Editing a minibinder against a bacterial four helix bundle protein

The target is a bacterial four helix bundle protein: MNNKEFAKQLEVRTRLFGISVIKLSATLPNTIEGKVIRNQITKSGTSIGANYREANRSRSKKDFKNKIKISESEASETEYWLEIINDLNWVESKQLNTIIKEAKELLALFTSIANKL

The starting binder is: DDDDDDDDDWDELFKELIKGALDKLKKNAKTKEEKEMIKQLEKILKNLENGEATNADYKLGEKLIIRAALIFR

Structure prediction before any mutation:
């Protein structure tokens, strides 16, 4: 595998994460507060991959770094919403812990990438 | 610096990520697992520098970069 395969696999990983967030958001309570969190996490969770995909299609190192920083920020925001969902006990902890673990790993990876730019 | 393959920006970035994980581990590793991670990362880095890295090296390298980052935040 070359370096392009790593970047391509990360696009797949972030897209699959966004899908898992959408599926999770559909299970949140149909209350005012549940609808607010659903909207926020769906947006942030899918934006990680969207911005990362755009980073790989950037035309300058500065634009690449900016898009990576956005993906990092969206991963951080998504982790925050997941922790709130967890603290409210809205979702079974076992299912939620899998998604939280992935959010933390994506955040760690994007932070590591951003720090080298 | 324009002396090499600009198409390899990701390859150079990946090497830098490996080096960063090694730096953290070499300064902080205490457990047997953490010291084994150093050995694994050094082998991956050597293969990357020699142009001999395999798909398994990239997958393990990614995993170790993430693990080091989570251990030593």
């Amino acid at each position: 595998m070359n370096n392009k395969e790593f970047a391509k696999q990360l696009e797949v990983r972030t897209r699959l994460f966004g899908i898992s967030v959408i599926k999770l958001s559909a299970t949140l309570p149909n209350t005012i507060e549940g609808k607010v969190i659903r909207n926020q996490i769906t947006k942030s969770g899918t934006s990680i991959g969207a911005n990362y995909r755009e980073a790989n299609r950037s035309r300058s190192k500065k634009d690449f770094k900016n898009k990576i920083k956005i993906s990092e920020s969206e991963a951080s925001e998504t982790e925050y919403w997941l922790e709130i969902i967890n603290d409210l006990n809205w979702v079974e902890s076992k299912q939620l812990n899998t998604i939280i673990k992935e959010a933390k790993e994506l955040l760690a990876l994007f932070t590591s990438i951003a720090n080298k730019l | 610096d324009d002396d090499d393959d600009d198409d390899d920006d990701w390859d150079e970035l990946f090497k830098e990520l490996i080096k960063g994980a090694l730096d953290k581990l070499k300064k902080n590793a205490k457990t047997k697992e953490e010291k084994e991670m150093i050995k694994q990362l050094e082998k991956i880095l050597k293969n990357l520098e020699n142009g001999e890295a395999t798909n398994a090296d990239y997958k393990l390298g990614e995993k170790l970069i993430i693990r080091a980052a989570l251990i030593f935040r």

All structures and outcomes here are computed predictions, not measurements.

Q: In binder helix 1, Leu13 rests against target Phe64, Lys116 and Leu117, while Gly20 grazes that lysine. Do L13V and G20A weaken or strengthen the grip?

A: They greatly weaken the predicted grip, leaving no reliable pose. Valine may be too short for this patch, or alanine may crowd it.

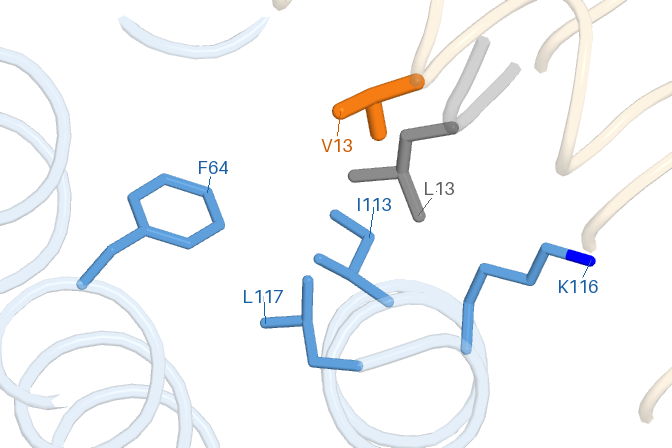
L13V, with the old side chain gray, the new one orange, and target Phe64, Ile113, Lys116 and Leu117 blue. These views use one predicted model apiece and draw its polar contacts as dashes; the text goes by what most predictions agree on, which may be fewer bonds.

Q: Binder Trp10 nestles among target Phe6, Ala7, Tyr52, Phe64 and Ile113 and hydrogen-bonds to Asn56. Binder Asn55, in helix 3, touches target Met1. Which way do W10R and N55D shift affinity?

A: Sharply downward, by prediction. Asp55 still meets Met1, but Arg10 trades most of the hydrophobic contacts for hydrogen bonds to the target backbone, probably a poor exchange.

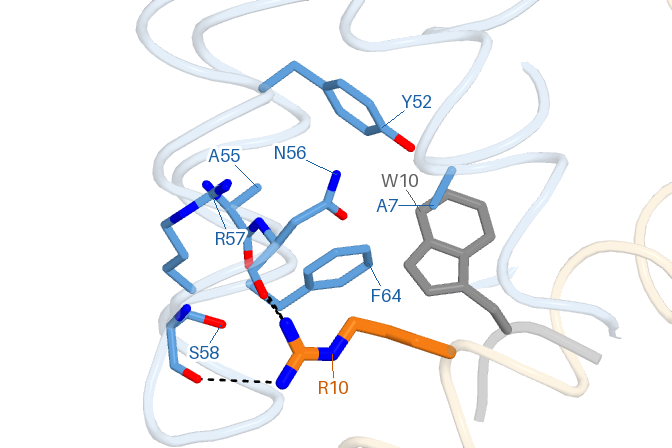
W10R among target Ala7, Tyr52, Asn56 and Phe64.

Q: Asp5, in the binder's opening loop, and Asp7, in helix 1, have no lasting target contacts. Do D5V and D7G weaken binding?

A: No, they strengthen predicted binding, and this design becomes the incumbent. Val5 leans on target Lys61 and Phe64, and Gly7 brushes target Lys4. Added hydrophobic contact and reduced negative charge may both help.

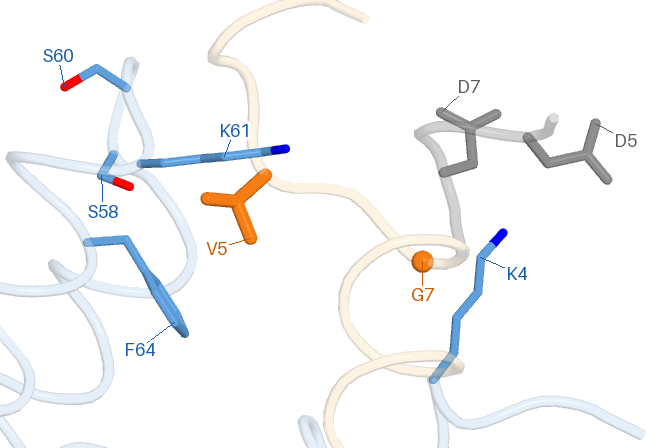
D5V and D7G near target Lys4, Lys61 and Phe64, with the old binder overlaid on the new pose.

Q: Binder Trp10 occupies its largely aromatic site, while Leu48, in helix 2, holds no target contact. Do W10Y and L48N favour binding or disfavour it?

A: They strongly disfavour it in the model. Tyr10 turns to hydrogen-bond with the backbone of target Ser60 and Lys61, and Asn48 skims target Asn3. Leaving target Phe6, Ala7 and Tyr52 is a plausible cost.

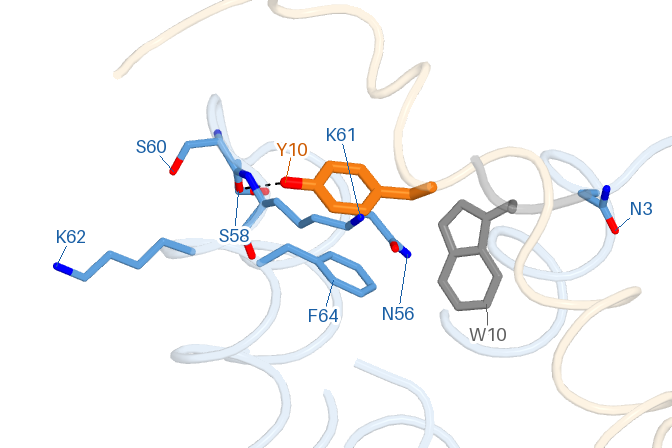
W10Y near target Asn56, Ser60, Lys61 and Phe64.

Q: Binder Asp11 touches target Asn3. Glu62, in binder helix 3, lies against target Phe6 and Leu109 and forms a salt bridge with Arg13. Can the D11L and E62R variant out-bind the incumbent?

A: No, it is predicted to fall far short. Leu11 stays on Asn3. Arg62 hydrogen-bonds to target Gln9 but brings positive charge beside Arg13, probably turning attraction into repulsion.

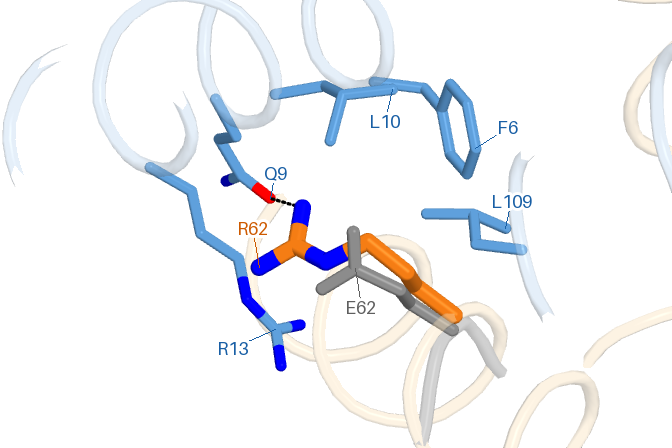
E62R beside target Gln9, Arg13 and Leu109.

Q: Binder Leu48 has no stable partner, and Asn55 now meets target Glu5. Do L48V and N55E loosen or tighten the grip?

A: They loosen the modelled grip. Val48 stays out of contact. Glu55 gains a backbone hydrogen bond to target Gln9, but its charge likely repels Glu5.

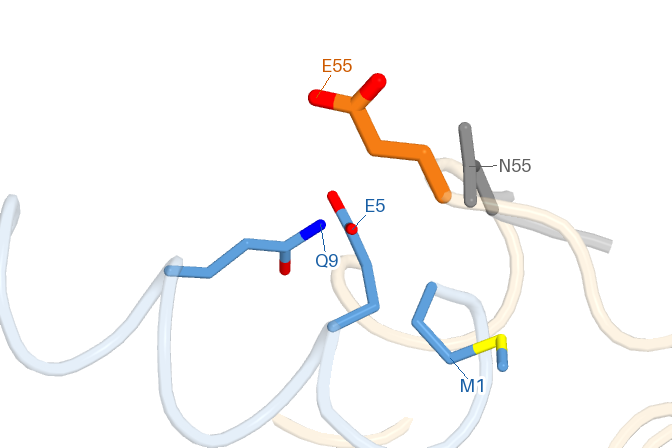
N55E near target Met1, Glu5 and Gln9.

Q: Asp11, in binder helix 1, sits against target Asn3. Which way does D11L alone move affinity?

A: Predicted affinity rises greatly, and the edit is kept. Leu11 holds the same partner, while binder Asp4 reaches target Arg59, Asp8 hydrogen-bonds to target Asn3, and Asp9 pairs with target Lys61. Removing a charge may help this acidic stretch settle. The result also implicates E62R in the earlier paired loss.

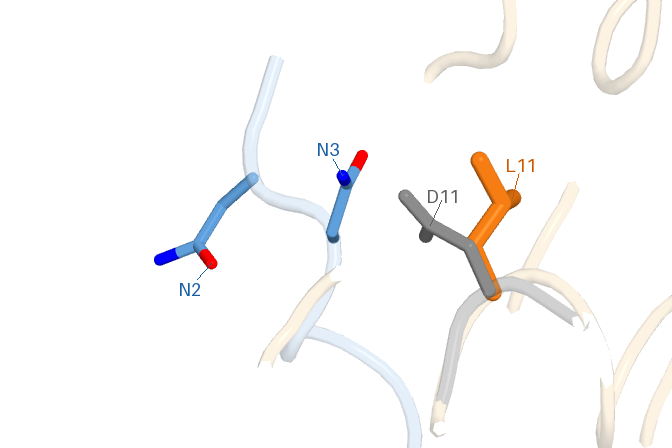
D11L beside target Asn2 and Asn3.

Q: Binder loop residue Asp2 grazes target Arg59 and Ser60, and Ile65, in helix 3, grazes target Leu109 and Ser112. Do D2F and I65F weaken binding?

A: Yes, predicted binding weakens. Phe2 hardly engages, and although Phe65 presses on target Phe6 and Leu109, binder Leu13 loses target Phe64. The added bulk may disturb the fit.

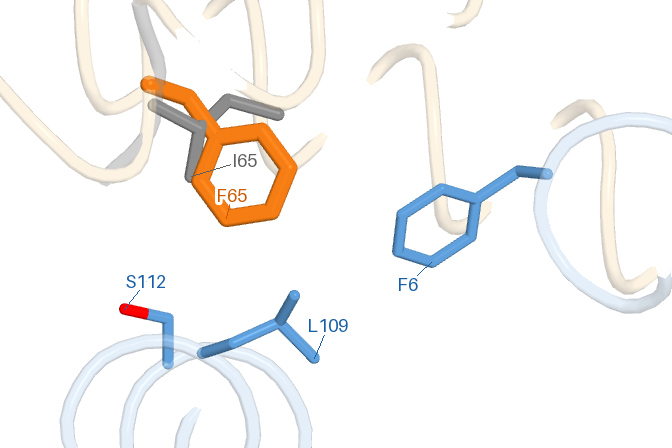
I65F near target Phe6, Leu109 and Ser112.

Q: Binder Gly7 lightly touches target Asn3 and Lys4. Does G7D favour binding or disfavour it?

A: It heavily disfavours computed binding. Asp7 finds no steady partner, and binder Leu17 loses target Phe6. Glycine thus matters in itself, perhaps through its size, flexibility or neutrality, since its contacts explain little.

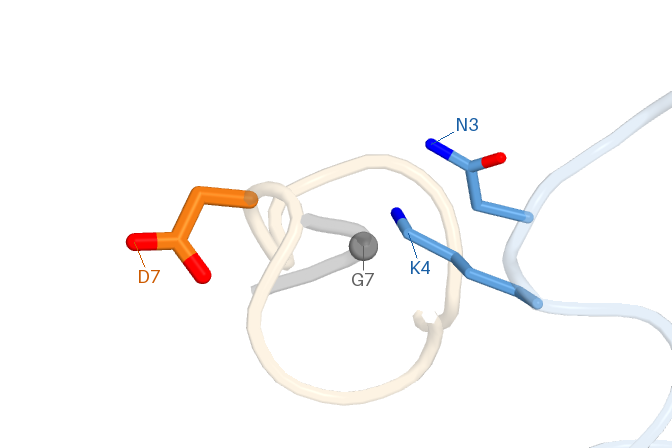
G7D beside target Asn3 and Lys4.

Q: Binder Val5 contacts target Lys61 and Phe64, and Trp10 fills its site by target Phe6 and Tyr52. Can the V5D and W10Y variant out-bind the incumbent?

A: No, it falls far short in prediction, with no dependable pose. Both rounds containing Tyr10 fare badly, though neither isolates it, and losing valine's hydrophobic contact could also hurt.

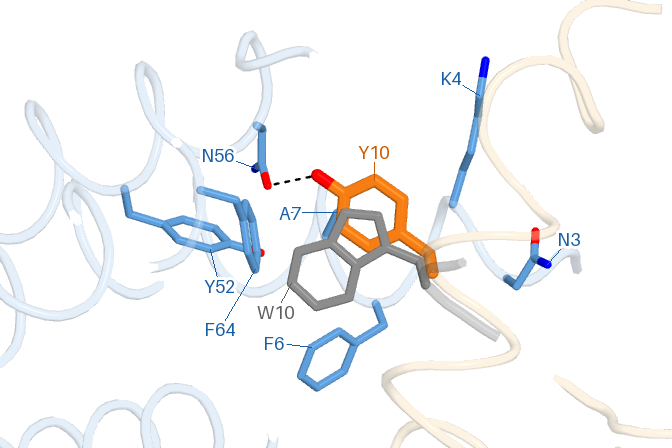
W10Y with target Phe6, Tyr52, Asn56 and Phe64.

Q: Leu17, in binder helix 1, tucks against target Phe6, Ser112 and Ile113, and Asn55 against target Glu5. Do L17Y and N55Y weaken or strengthen the grip?

A: The expected grip is much weaker, and the binder's placement becomes uncertain. Tyrosine may be too large for leucine's niche, but either edit could be responsible.

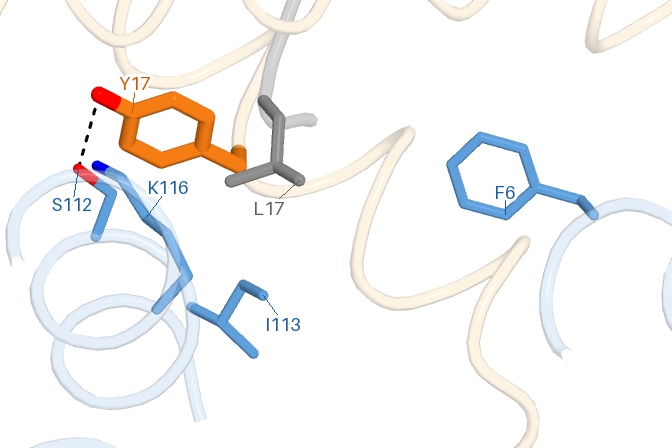
L17Y with target Phe6, Ser112 and Ile113.

Q: In binder helix 1, Asp9 forms a salt bridge with target Lys61, and Trp10 contacts target Lys4, Phe6, Ala7, Tyr52, Asn56 and Phe64. Where do D9F and W10F send affinity?

A: Upward, by prediction, and both are carried forward. Phe9 covers target Lys61, Phe64 and Leu117, while Phe10 retains target Lys4, Ala7, Asn56 and Phe64 without tryptophan's hydrogen bond. The new nonpolar packing plausibly outweighs the lost polar bonds, though neither edit can be credited alone.

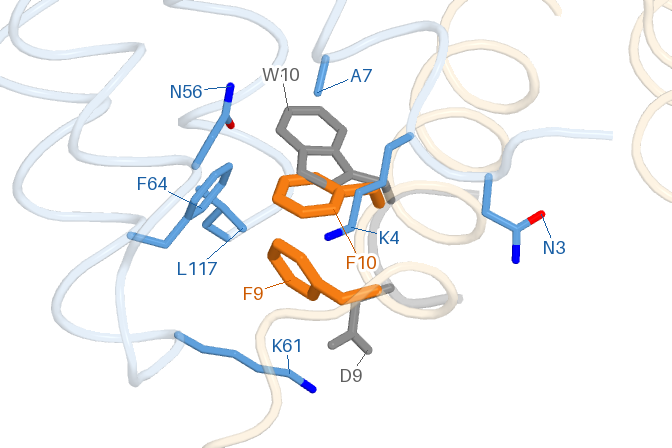
W10F and D9F among target Ala7, Lys61, Phe64 and Leu117.

Q: Binder Gly20 only just reaches target Lys116. Does G20F weaken binding?

A: Yes, in the model it does. Phe20 and binder Leu17 now meet Lys116, while binder Glu16 loses it. The ring may displace a more suitable, acidic partner.

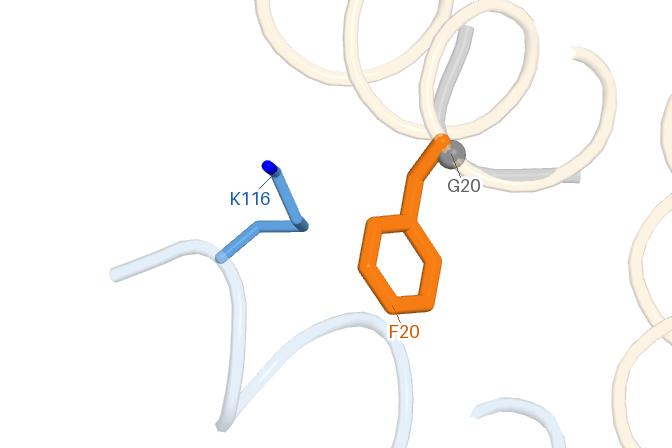
G20F beside target Lys116.

Q: In binder helix 3, Asn55 touches target Glu5 and bonds through its backbone to Gln9, while binder Ala68 has no regular contact. Do N55S and A68T favour binding or disfavour it?

A: Neither, the prediction suggests, so the incumbent stays. Ser55 adds hydrogen bonds to Glu5 and Gln9, and Thr68 remains unengaged. The new bonds may merely replace bonds to water.

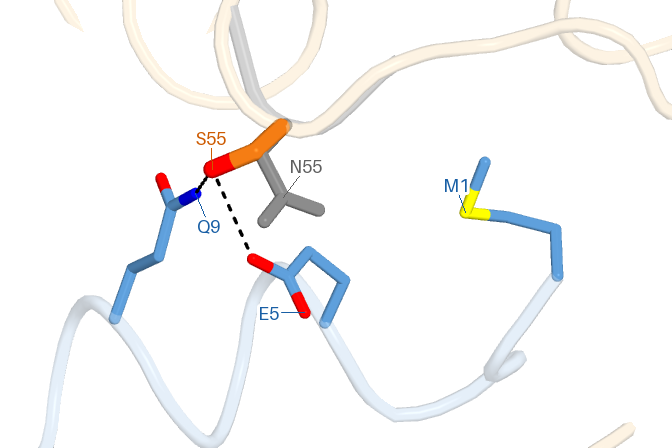
N55S near target Met1, Glu5 and Gln9.

Q: Binder loop residue Asp4 skims target Lys61, and Glu62 engages target Phe6, Leu109 and Arg13. Can the D4K and E62D variant out-bind the incumbent?

A: No, its predicted binding is far weaker. The shorter Asp62 keeps the salt bridge but loses Phe6 and Leu109, suggesting that reach matters alongside charge. Binder Lys4, near the positive Lys61, may contribute.

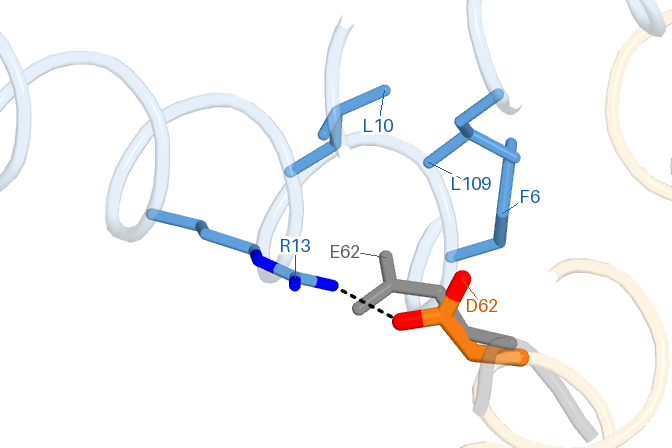
E62D near target Phe6, Arg13 and Leu109.

Q: Tyr58, in binder helix 3, lies across target Met1, Glu5 and Phe6, and Ile65 brushes target Leu109 and Ser112. Do Y58W and I65V loosen or tighten the grip?

A: They loosen the computed grip. Trp58 swaps Glu5 for target Asn3, Val65 drops out of contact, and binder Leu17 loses Phe6. The larger ring may nudge helix 1 aside.

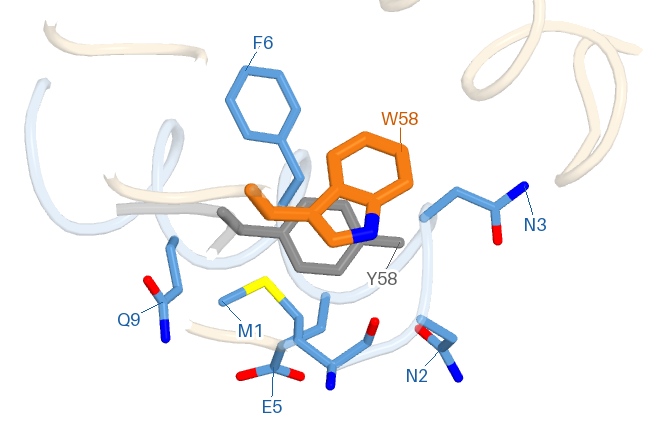
Y58W near target Met1, Asn3, Glu5 and Phe6.

Q: Lys46, in binder helix 2, makes no persistent target contact. Which way does K46A shift affinity?

A: Neither way: predicted affinity is about unchanged, and the edit is dropped. Ala46 also lies outside the interface, which probably explains the tie.

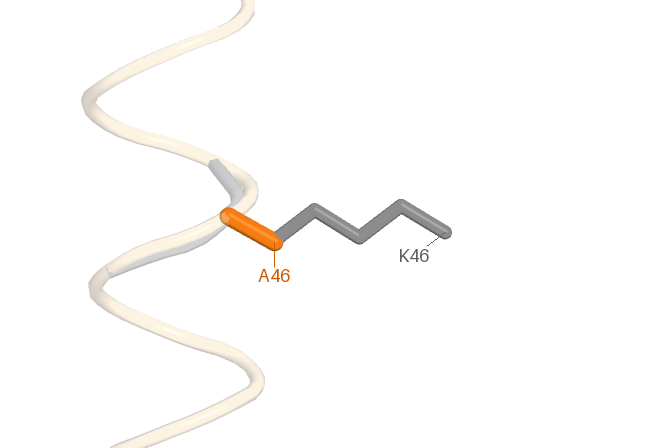
K46A, with no target residue near enough to draw.

Q: Binder Phe9 spans target Lys61, Phe64 and Leu117, and Asn55 meets target Glu5 and Gln9. Do F9D and N55D weaken binding?

A: Yes, predicted binding drops steeply. Asp9 only grazes Lys61, while Asp55 touches target Met1 and sits near the acidic Glu5. Lost packing and charge repulsion may both contribute.

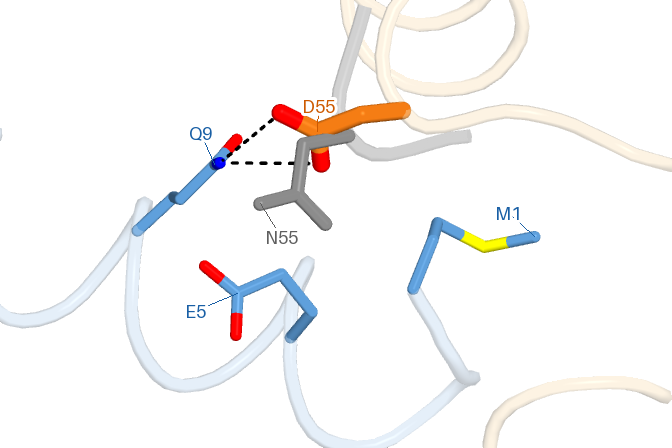
N55D near target Met1, Glu5 and Gln9.

The best design, predicted to bind far better than the start, carries D5V, D7G, D9F, W10F and D11L: DDDDVDGDFFLELFKELIKGALDKLKKNAKTKEEKEMIKQLEKILKNLENGEATNADYKLGEKLIIRAALIFR

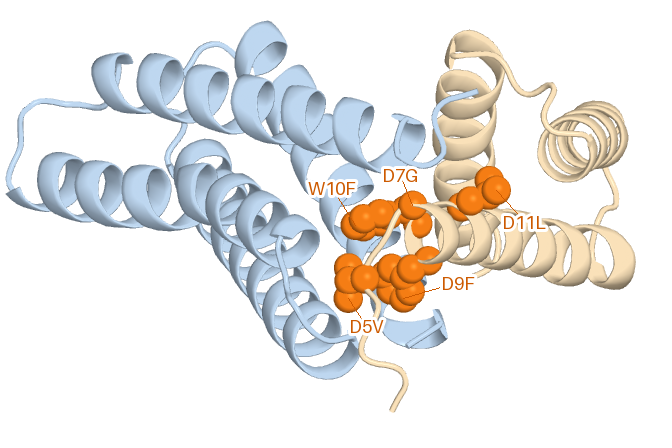
The final complex, with the target pale blue, the binder pale orange and the changed side chains as orange spheres.

The predictions favour a less acidic, more hydrophobic start to the binder. Its Val5, Phe9, Phe10 and Leu13 surround target Phe64, supported by glycine at position 7 and leucine at 11. Binder Phe14, Leu17 and Tyr58 cover target Phe6, while the unedited Ile66 and Leu70 meet target Leu109 and Ala108. Binder position 62 appears to need glutamate's charge and length beside target Arg13, and position 55 suits a small, neutral polar residue near target Glu5.

Though often based on paired edits, the predictions discourage acids at binder positions 5, 7, 9, 11 and 55, arginine or tyrosine at 10, arginine at 62, shorter side chains at 13 and 62, and extra bulk at 17, 20, 58 and 65.